Client: The target is arsenite methyltransferase, the enzyme that methylates inorganic arsenic. Its sequence is: MTNVREKLAQSLTGTSVEIIPYLPYLLQDLWELGAIPNDIIHLIEQNIEVTPNTKILDLACGKGAVSINLARAFGCKVKGIDLIPEFIDYAVTKALAYGLQDRCEFIVGDINESVLNENGYDIVILASVGDVLGNVLETLLKLKKTVRSRGYILIDDAYSKDDSNKVYHTRELWLKAFSDAGVRLVAEKKAEARVLKDINKYNQDRITQRAHELMKSYPDLVDLFAGYIESQQAECNELEGGNIISVTWLLQKDY

My starting design, a 94-residue minibinder, is: SFYSGFRALLVFLRAMKQAAAEGDEEAKEIYNEAMSVLAQLRTLPDEEVLRRVQRIIDLLEAYVRKHPDDRYARALLRFFRDLYRDVEAEVRAQ

Backbone model:
Amino acid sequence: MTNVREKLAQSLTGTSVEIIPYLPYLLQDLWELGAIPNDIIHLIEQNIEVTPNTKILDLACGKGAVSINLARAFGCKVKGIDLIPEFIDYAVTKALAYGLQDRCEFIVGDINESVLNENGYDIVILASVGDVLGNVLETLLKLKKTVRSRGYILIDDAYSKDDSNKVYHTRELWLKAFSDAGVRLVAEKKAEARVLKDINKYNQDRITQRAHELMKSYPDLVDLFAGYIESQQAECNELEGGNIISVTWLLQKDY
Amino acid sequence: SFYSGFRALLVFLRAMKQAAAEGDEEAKEIYNEAMSVLAQLRTLPDEEVLRRVQRIIDLLEAYVRKHPDDRYARALLRFFRDLYRDVEAEVRAQ
């Protein structure tokens, strides 16, 4: 069996695609969908002079957690794009609740199409997205086209210390791709173990509660939802296990 | 995180299911075949995966031709084309 098939099977739920119709319900209480907005804010604050005229593009923005926190922290303008309409609706509502509706724009779109049309940003963000735009080099080349000369690229992802891992690239593969793409590594922030554990516990508790509600509504699907809870806990354990490093990278175009 | 290219799959499989429920037989066939292949990713032989994904691509190409403004059908077509390409490349490298 090919590595791409195993990676896809694991990303779908670890066990069954029958979970897909229930994912919006299972995830409804989560605002932050994998990214650590404070790490992103920290890297930007330490390395970039942000003004109210700074333009940020948040590709696959999810429920807008990164976008909204950036607009709040810096007073800048952020455009968020996500394919899932429910996530965009949540982000719009959340921005309005913070009085940020004039600083945040959220649209439903496929980021594979968006990278062909979006340009002139100071910073582009791809947080917790994986291989949606292609391999690492292809992704970097597409992201470069969305930002201005000497613009910045921020990636939130993970790498494996173990070069035999089938899901995560090594740090060396990432660094080679940066060089090949003509971007300079400006700064790197590894997720703090306590912060990661707290996020994982918060998310797992919320998902488990909603899964139990679905088990009551669909008693014949209890094994499906129990398997999903187990799969999500196994991922938390892998990310906390010390061989997979959650990281935020700040990059700058050479030109 | 679960995440990422999976998010795109979630949305446009839901769209095909909705069209199928409204009586679109082409959407129904796409939905059923896609769900069948994805449910069996770990158990099907590589050549079977390639053959069935190619059938899904053919069905989606016909569907997109009739519905050129359907962004979700276009995204689904891109997904299966990428899946085919990546599986085929790994099979050839073995």

Where does it sit?

Consultant: Against the target's N-terminal helices and a neighbouring surface of mixed hydrophobic and acidic residues. All structures and outcomes here are computed, not measured.

Client: What does Ser1Met do in the binder?

Consultant: It scores level with the start, which remains the working design. Serine, at the binder's tip, hydrogen-bonds to the backbone of target Ser128. Methionine instead meets target Glu235 through packing and a backbone hydrogen bond, apparently an even trade.

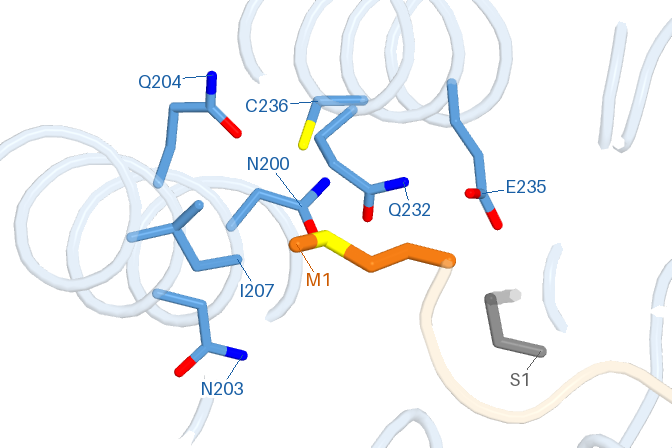
Ser1Met near target Gln232 and Glu235, with the old side chain gray, the new one orange and target residues blue. Here and below, any dashes link polar atoms that lie close in one sampled model; some don't hold up in repeat predictions, and the text doesn't count them.

Client: And Ala39Trp, in helix 2?

Consultant: Predicted affinity is about the same, so alanine stays. Tryptophan rests on target Val17, which alanine only grazes, but binder Leu38 loses its own contact with that valine.

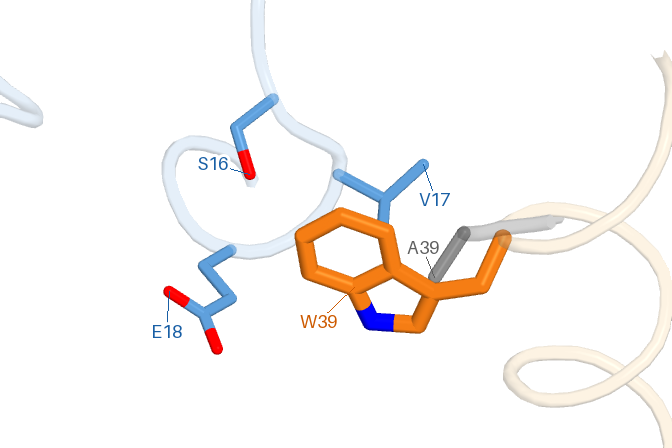
Ala39Trp beside target Ser16, Val17 and Glu18.

Client: What about Arg42Phe with Val87Trp?

Consultant: That mutant scores below the working design. Binder loop residue Arg42 normally forms a salt bridge with target Glu6, while Val87 in helix 4 lies against target Val4 and Arg5. Lost charge or added bulk could be responsible, but the mutant cannot be placed reliably.

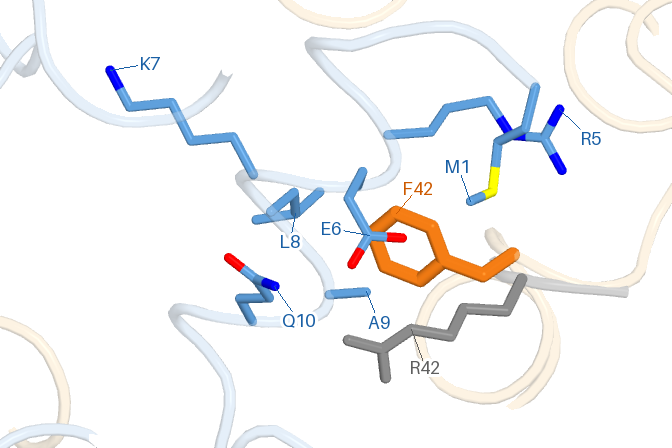
Arg42Phe laid onto the earlier pose, near target Glu6 and Ala9.

Client: Leu38Tyr with Glu90Ile?

Consultant: It comes out far behind in the prediction. In the working design, Leu38 in helix 2 touches target Leu12 and Val17, and Glu90 in helix 4 hydrogen-bonds to the backbone of target Asn3 and Val4. Isoleucine's side chain cannot make those bonds, though without a trustworthy pose the cause stays open.

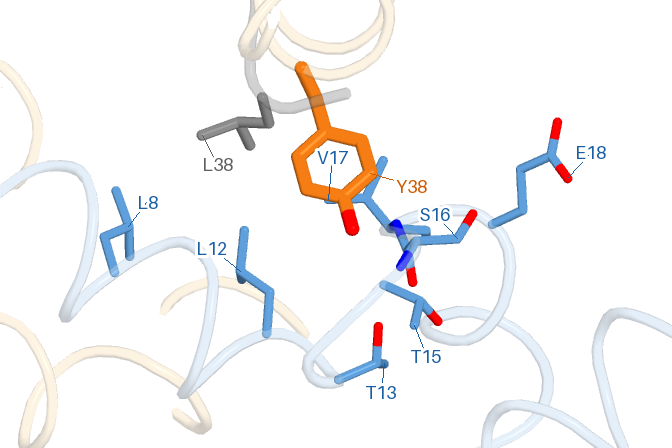
Leu38Tyr laid onto the earlier pose, near target Leu12 and Val17.

Client: How does Arg42Tyr fare alone?

Consultant: It scores about the same and is not kept. The salt bridge to target Glu6 goes, but tyrosine lies against target Met1 and Ala9 and hydrogen-bonds to the latter's backbone. Binder Glu90 also gains a bond to target Thr2, so the new contacts may compensate.

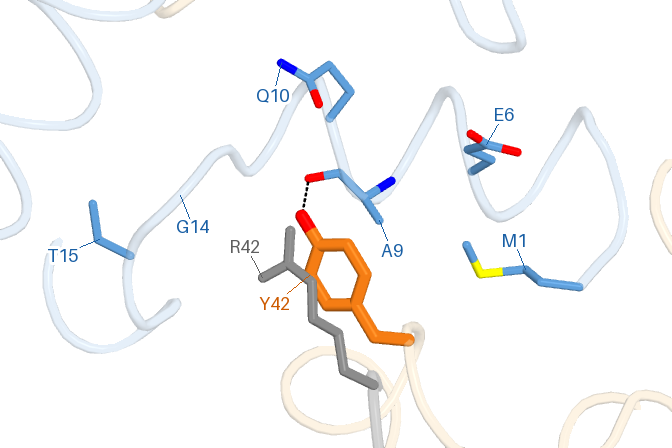
Arg42Tyr among target Met1, Glu6 and Ala9.

Client: Leu44Gln and Pro45Ile, in the same loop?

Consultant: Predicted affinity is far lower. The backbone of binder Leu44 ordinarily bonds to target Arg5, which Pro45 hardly reaches. These side chains may hold the loop in shape, but the mutant's placement is too uncertain to tell.

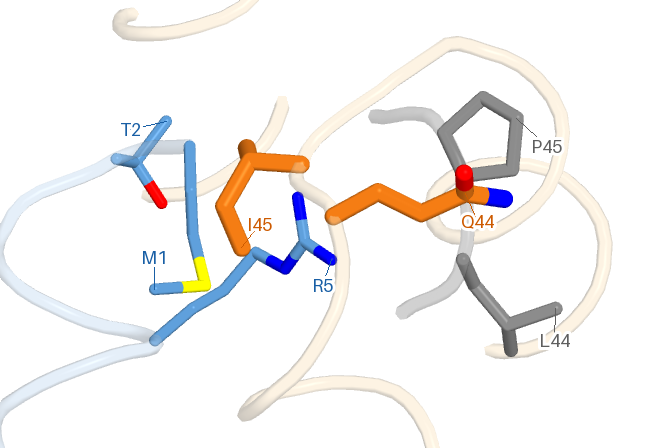
Leu44Gln and Pro45Ile laid onto the earlier pose, near target Arg5.

Client: Leu41Gly with Glu90Ser?

Consultant: The pair is predicted to destabilize the complex greatly. Binder Leu41 normally covers target Leu8 and Ala9. Glycine removes that side chain, and serine may be too short to reach the target backbone as Glu90 does. No dependable pose is available to confirm either idea.

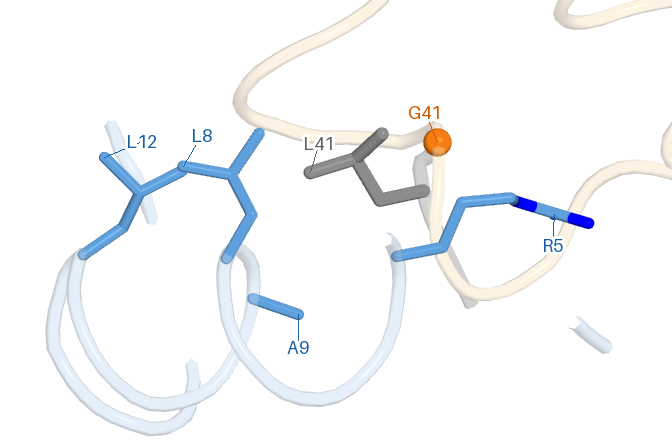
Leu41Gly laid onto the earlier pose, near target Arg5, Leu8 and Ala9.

Client: Arg74Val and Asp86Ser, both in helix 4?

Consultant: This mutant comes out behind, so the start is still the working design. There, Arg74 pairs with target Glu113 and Asp86 touches target Val4. Valine cannot form that salt bridge, a plausible cost, although the new contacts are uncertain.

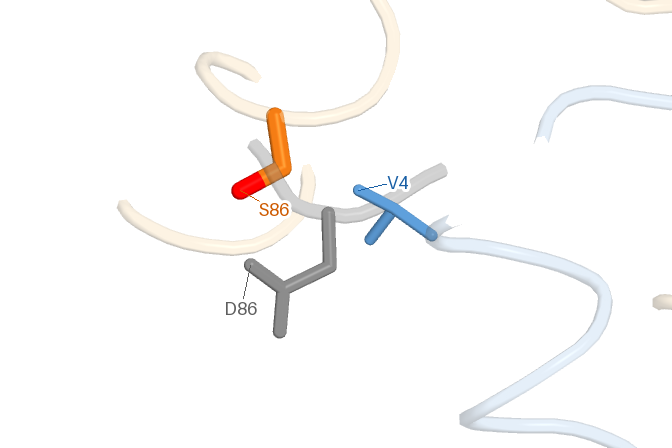
Asp86Ser beside target Val4.

Client: Phe12Tyr with Val49Phe?

Consultant: It scores far above the start and becomes the working design. In helix 1, Phe12 has no lasting target contact, whereas tyrosine reaches target Leu83. In helix 3, phenylalanine keeps valine's contact with target Arg5, perhaps offering it a broader face. The binder's N-terminal region also gains contacts with target Leu27, Ala60 and Glu235. Neither replacement can take the credit alone.

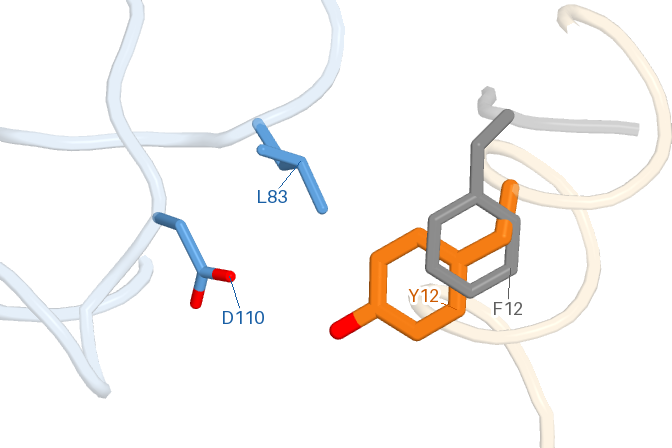
Phe12Tyr beside target Leu83 and Asp110.

Client: What happens with Phe6Ser, in helix 1?

Consultant: Predicted affinity is higher, and serine is carried forward. Phenylalanine touches target Ser11, Leu12, Ile20 and Leu23; serine keeps Ser11 and Leu12 and hydrogen-bonds to the former. The binder shifts, giving up those recent N-terminal contacts while its Leu10 reaches target Ser16 and Val17. A smaller residue may let the helix settle more comfortably.

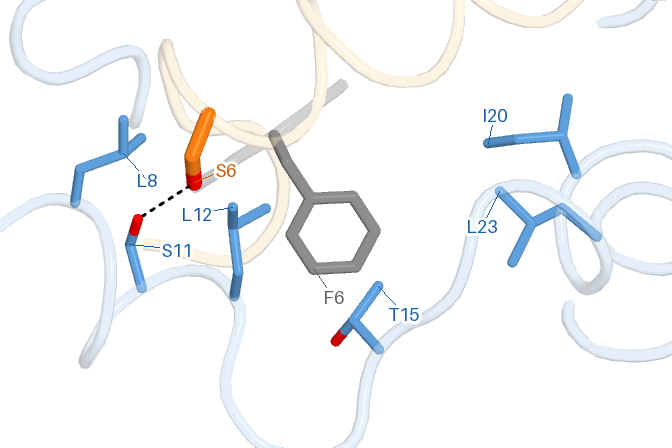
Phe6Ser near target Ser11, Leu12, Ile20 and Leu23.

Client: Leu41Ser with Leu44Gly?

Consultant: That scores far below the working design. Both loop positions keep their backbone bonds to target Arg5, but position 41 loses target Ala9. The pose moves, separating binder Arg42 from target Glu6 and binder Leu10 from target Ser16 and Val17, despite gains elsewhere. The leucine side chains seem to help seat this loop.

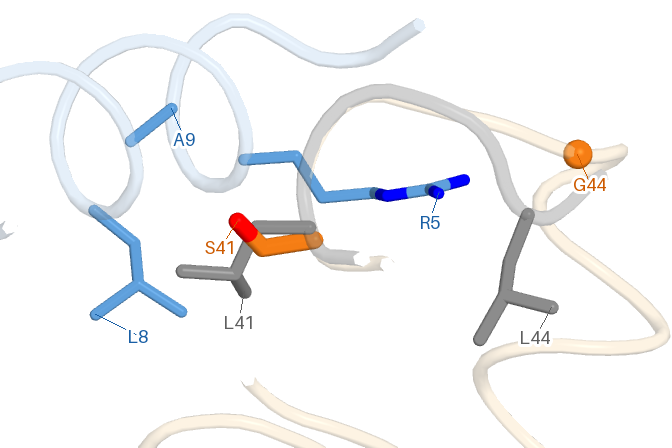
Leu41Ser and Leu44Gly near target Arg5, Leu8 and Ala9, with the old binder laid onto the new pose.

Client: Arg14His with Ala75Gly?

Consultant: This mutant comes out far ahead in the prediction, and both replacements join the working design. In helix 1, Arg14 touches target Ile20 and pairs with Glu86. Histidine gives up the salt bridge and nestles against target Val17, Ile20 and Pro21, a nonpolar patch that may suit a compact ring. Position 75 in helix 4 only brushes target Asp110 either way, but its contribution cannot be separated.

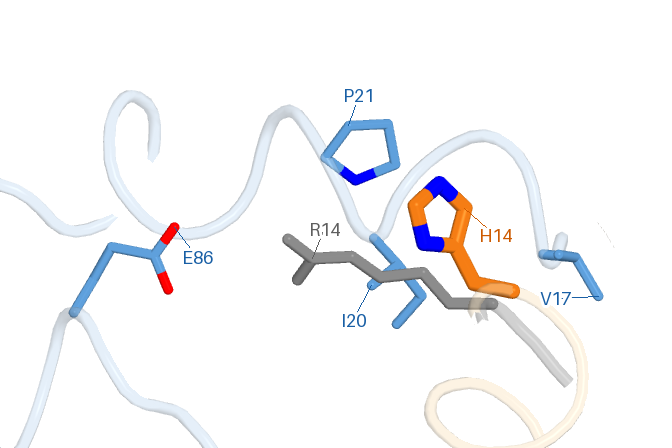
Arg14His near target Val17, Ile20, Pro21 and Glu86.

Client: Tyr3Phe with Leu10Ala?

Consultant: Predicted affinity is lower. The ring at binder loop position 3 moves from target Asp82 and Val129 to Gly62 and Phe87. Binder Leu10 spans target Thr15, Ser16, Val17 and Ile20, while alanine reaches only Ile20. Thinner packing may explain the drop, though either replacement could contribute.

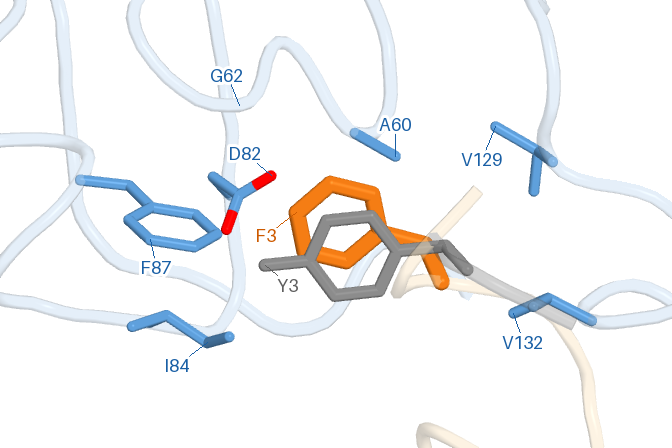
Tyr3Phe among target Gly62, Asp82, Phe87 and Val129.

Client: Ser4Phe with Arg7Tyr?

Consultant: The prediction hardly moves, and neither is kept. Binder loop position 4 only skims target Val129 and Val132 with either side chain. In helix 1, Arg7 now has no stable partner; tyrosine finds target Leu23, without evident benefit.

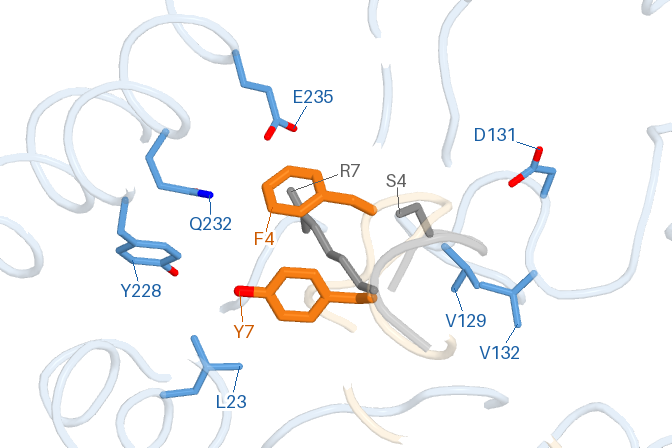
Ser4Phe and Arg7Tyr near target Leu23, Val129 and Val132.

Client: Phe79Tyr with Glu90His, in helix 4?

Consultant: Together they are predicted to destabilize the complex. Either ring at position 79 touches target Leu8, but histidine retains only target Thr2, losing the backbone bonds to Asn3 and Val4. That looks the likelier cost, although binder Leu9 also leaves target Leu12.

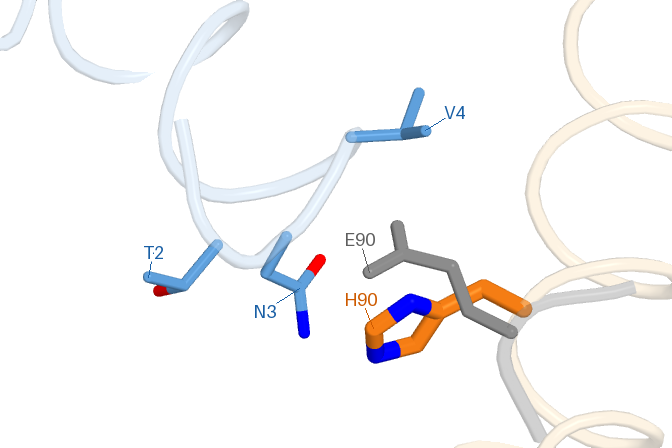
Glu90His beside target Thr2, Asn3 and Val4.

Client: Arg42Tyr again, with Leu83Trp?

Consultant: It scores below the working design. Tyrosine keeps target Met1 and Ala9 but loses the Glu6 salt bridge. Tryptophan, in the binder's helix 4, touches target Leu8 as leucine does. Crowding is possible, since Arg42Tyr alone is neutral, but that comparison comes from an earlier design.

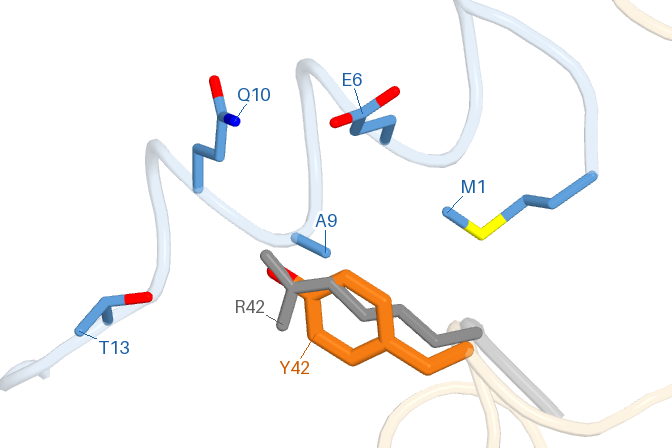
Arg42Tyr near target Met1, Glu6 and Ala9.

Client: And Arg71Tyr, in helix 4?

Consultant: Predicted affinity is essentially unchanged, so arginine stays. It lies against target Val108 and bonds to its backbone, whereas tyrosine makes only glancing contact. The contacts do not explain why the loss costs so little.

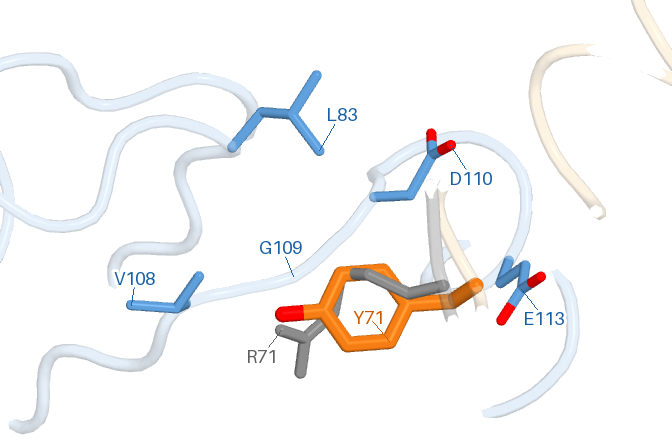
Arg71Tyr near target Leu83, Val108, Asp110 and Glu113.

Client: Which design ranks highest overall?

Consultant: The one carrying Phe6Ser, Phe12Tyr, Arg14His, Val49Phe and Ala75Gly, which scores far above the start and has a confidently predicted interface. Its sequence is: SFYSGSRALLVYLHAMKQAAAEGDEEAKEIYNEAMSVLAQLRTLPDEEFLRRVQRIIDLLEAYVRKHPDDRYARGLLRFFRDLYRDVEAEVRAQ

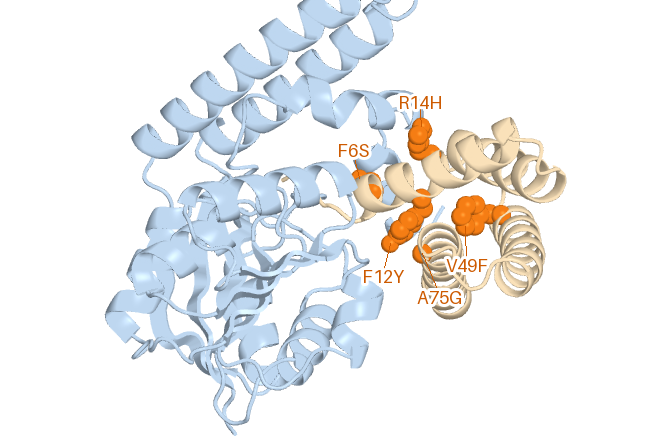
The final complex, with the target pale blue, the binder pale orange and side chains that differ from the start as orange spheres.

Client: So what does this target want from a binder?

Consultant: Along binder helix 1, the predictions favor a small polar residue at 6 beside target Ser11, and Leu10 and His14 against the patch around target Val17 and Ile20. They favor binder Tyr12, which in the final pose touches target Leu83 and hydrogen-bonds to Asp110, and binder Phe49 against target Arg5. The support for Tyr12 with Phe49, and for His14 with Gly75, comes only as pairs.

They also favor keeping the binder's loop leucines at 41 and 44, moderate hydrophobic side chains at 83 and 87, Arg74 facing target Glu113, and Glu90 bonding to the backbone of target Asn3 and Val4. Mutants that shrink those leucines, enlarge 83 or 87, or replace Arg74 or Glu90 all fall behind, though each carries a second replacement. Extra bulk at binder positions 1, 4 and 39 brings no predicted gain.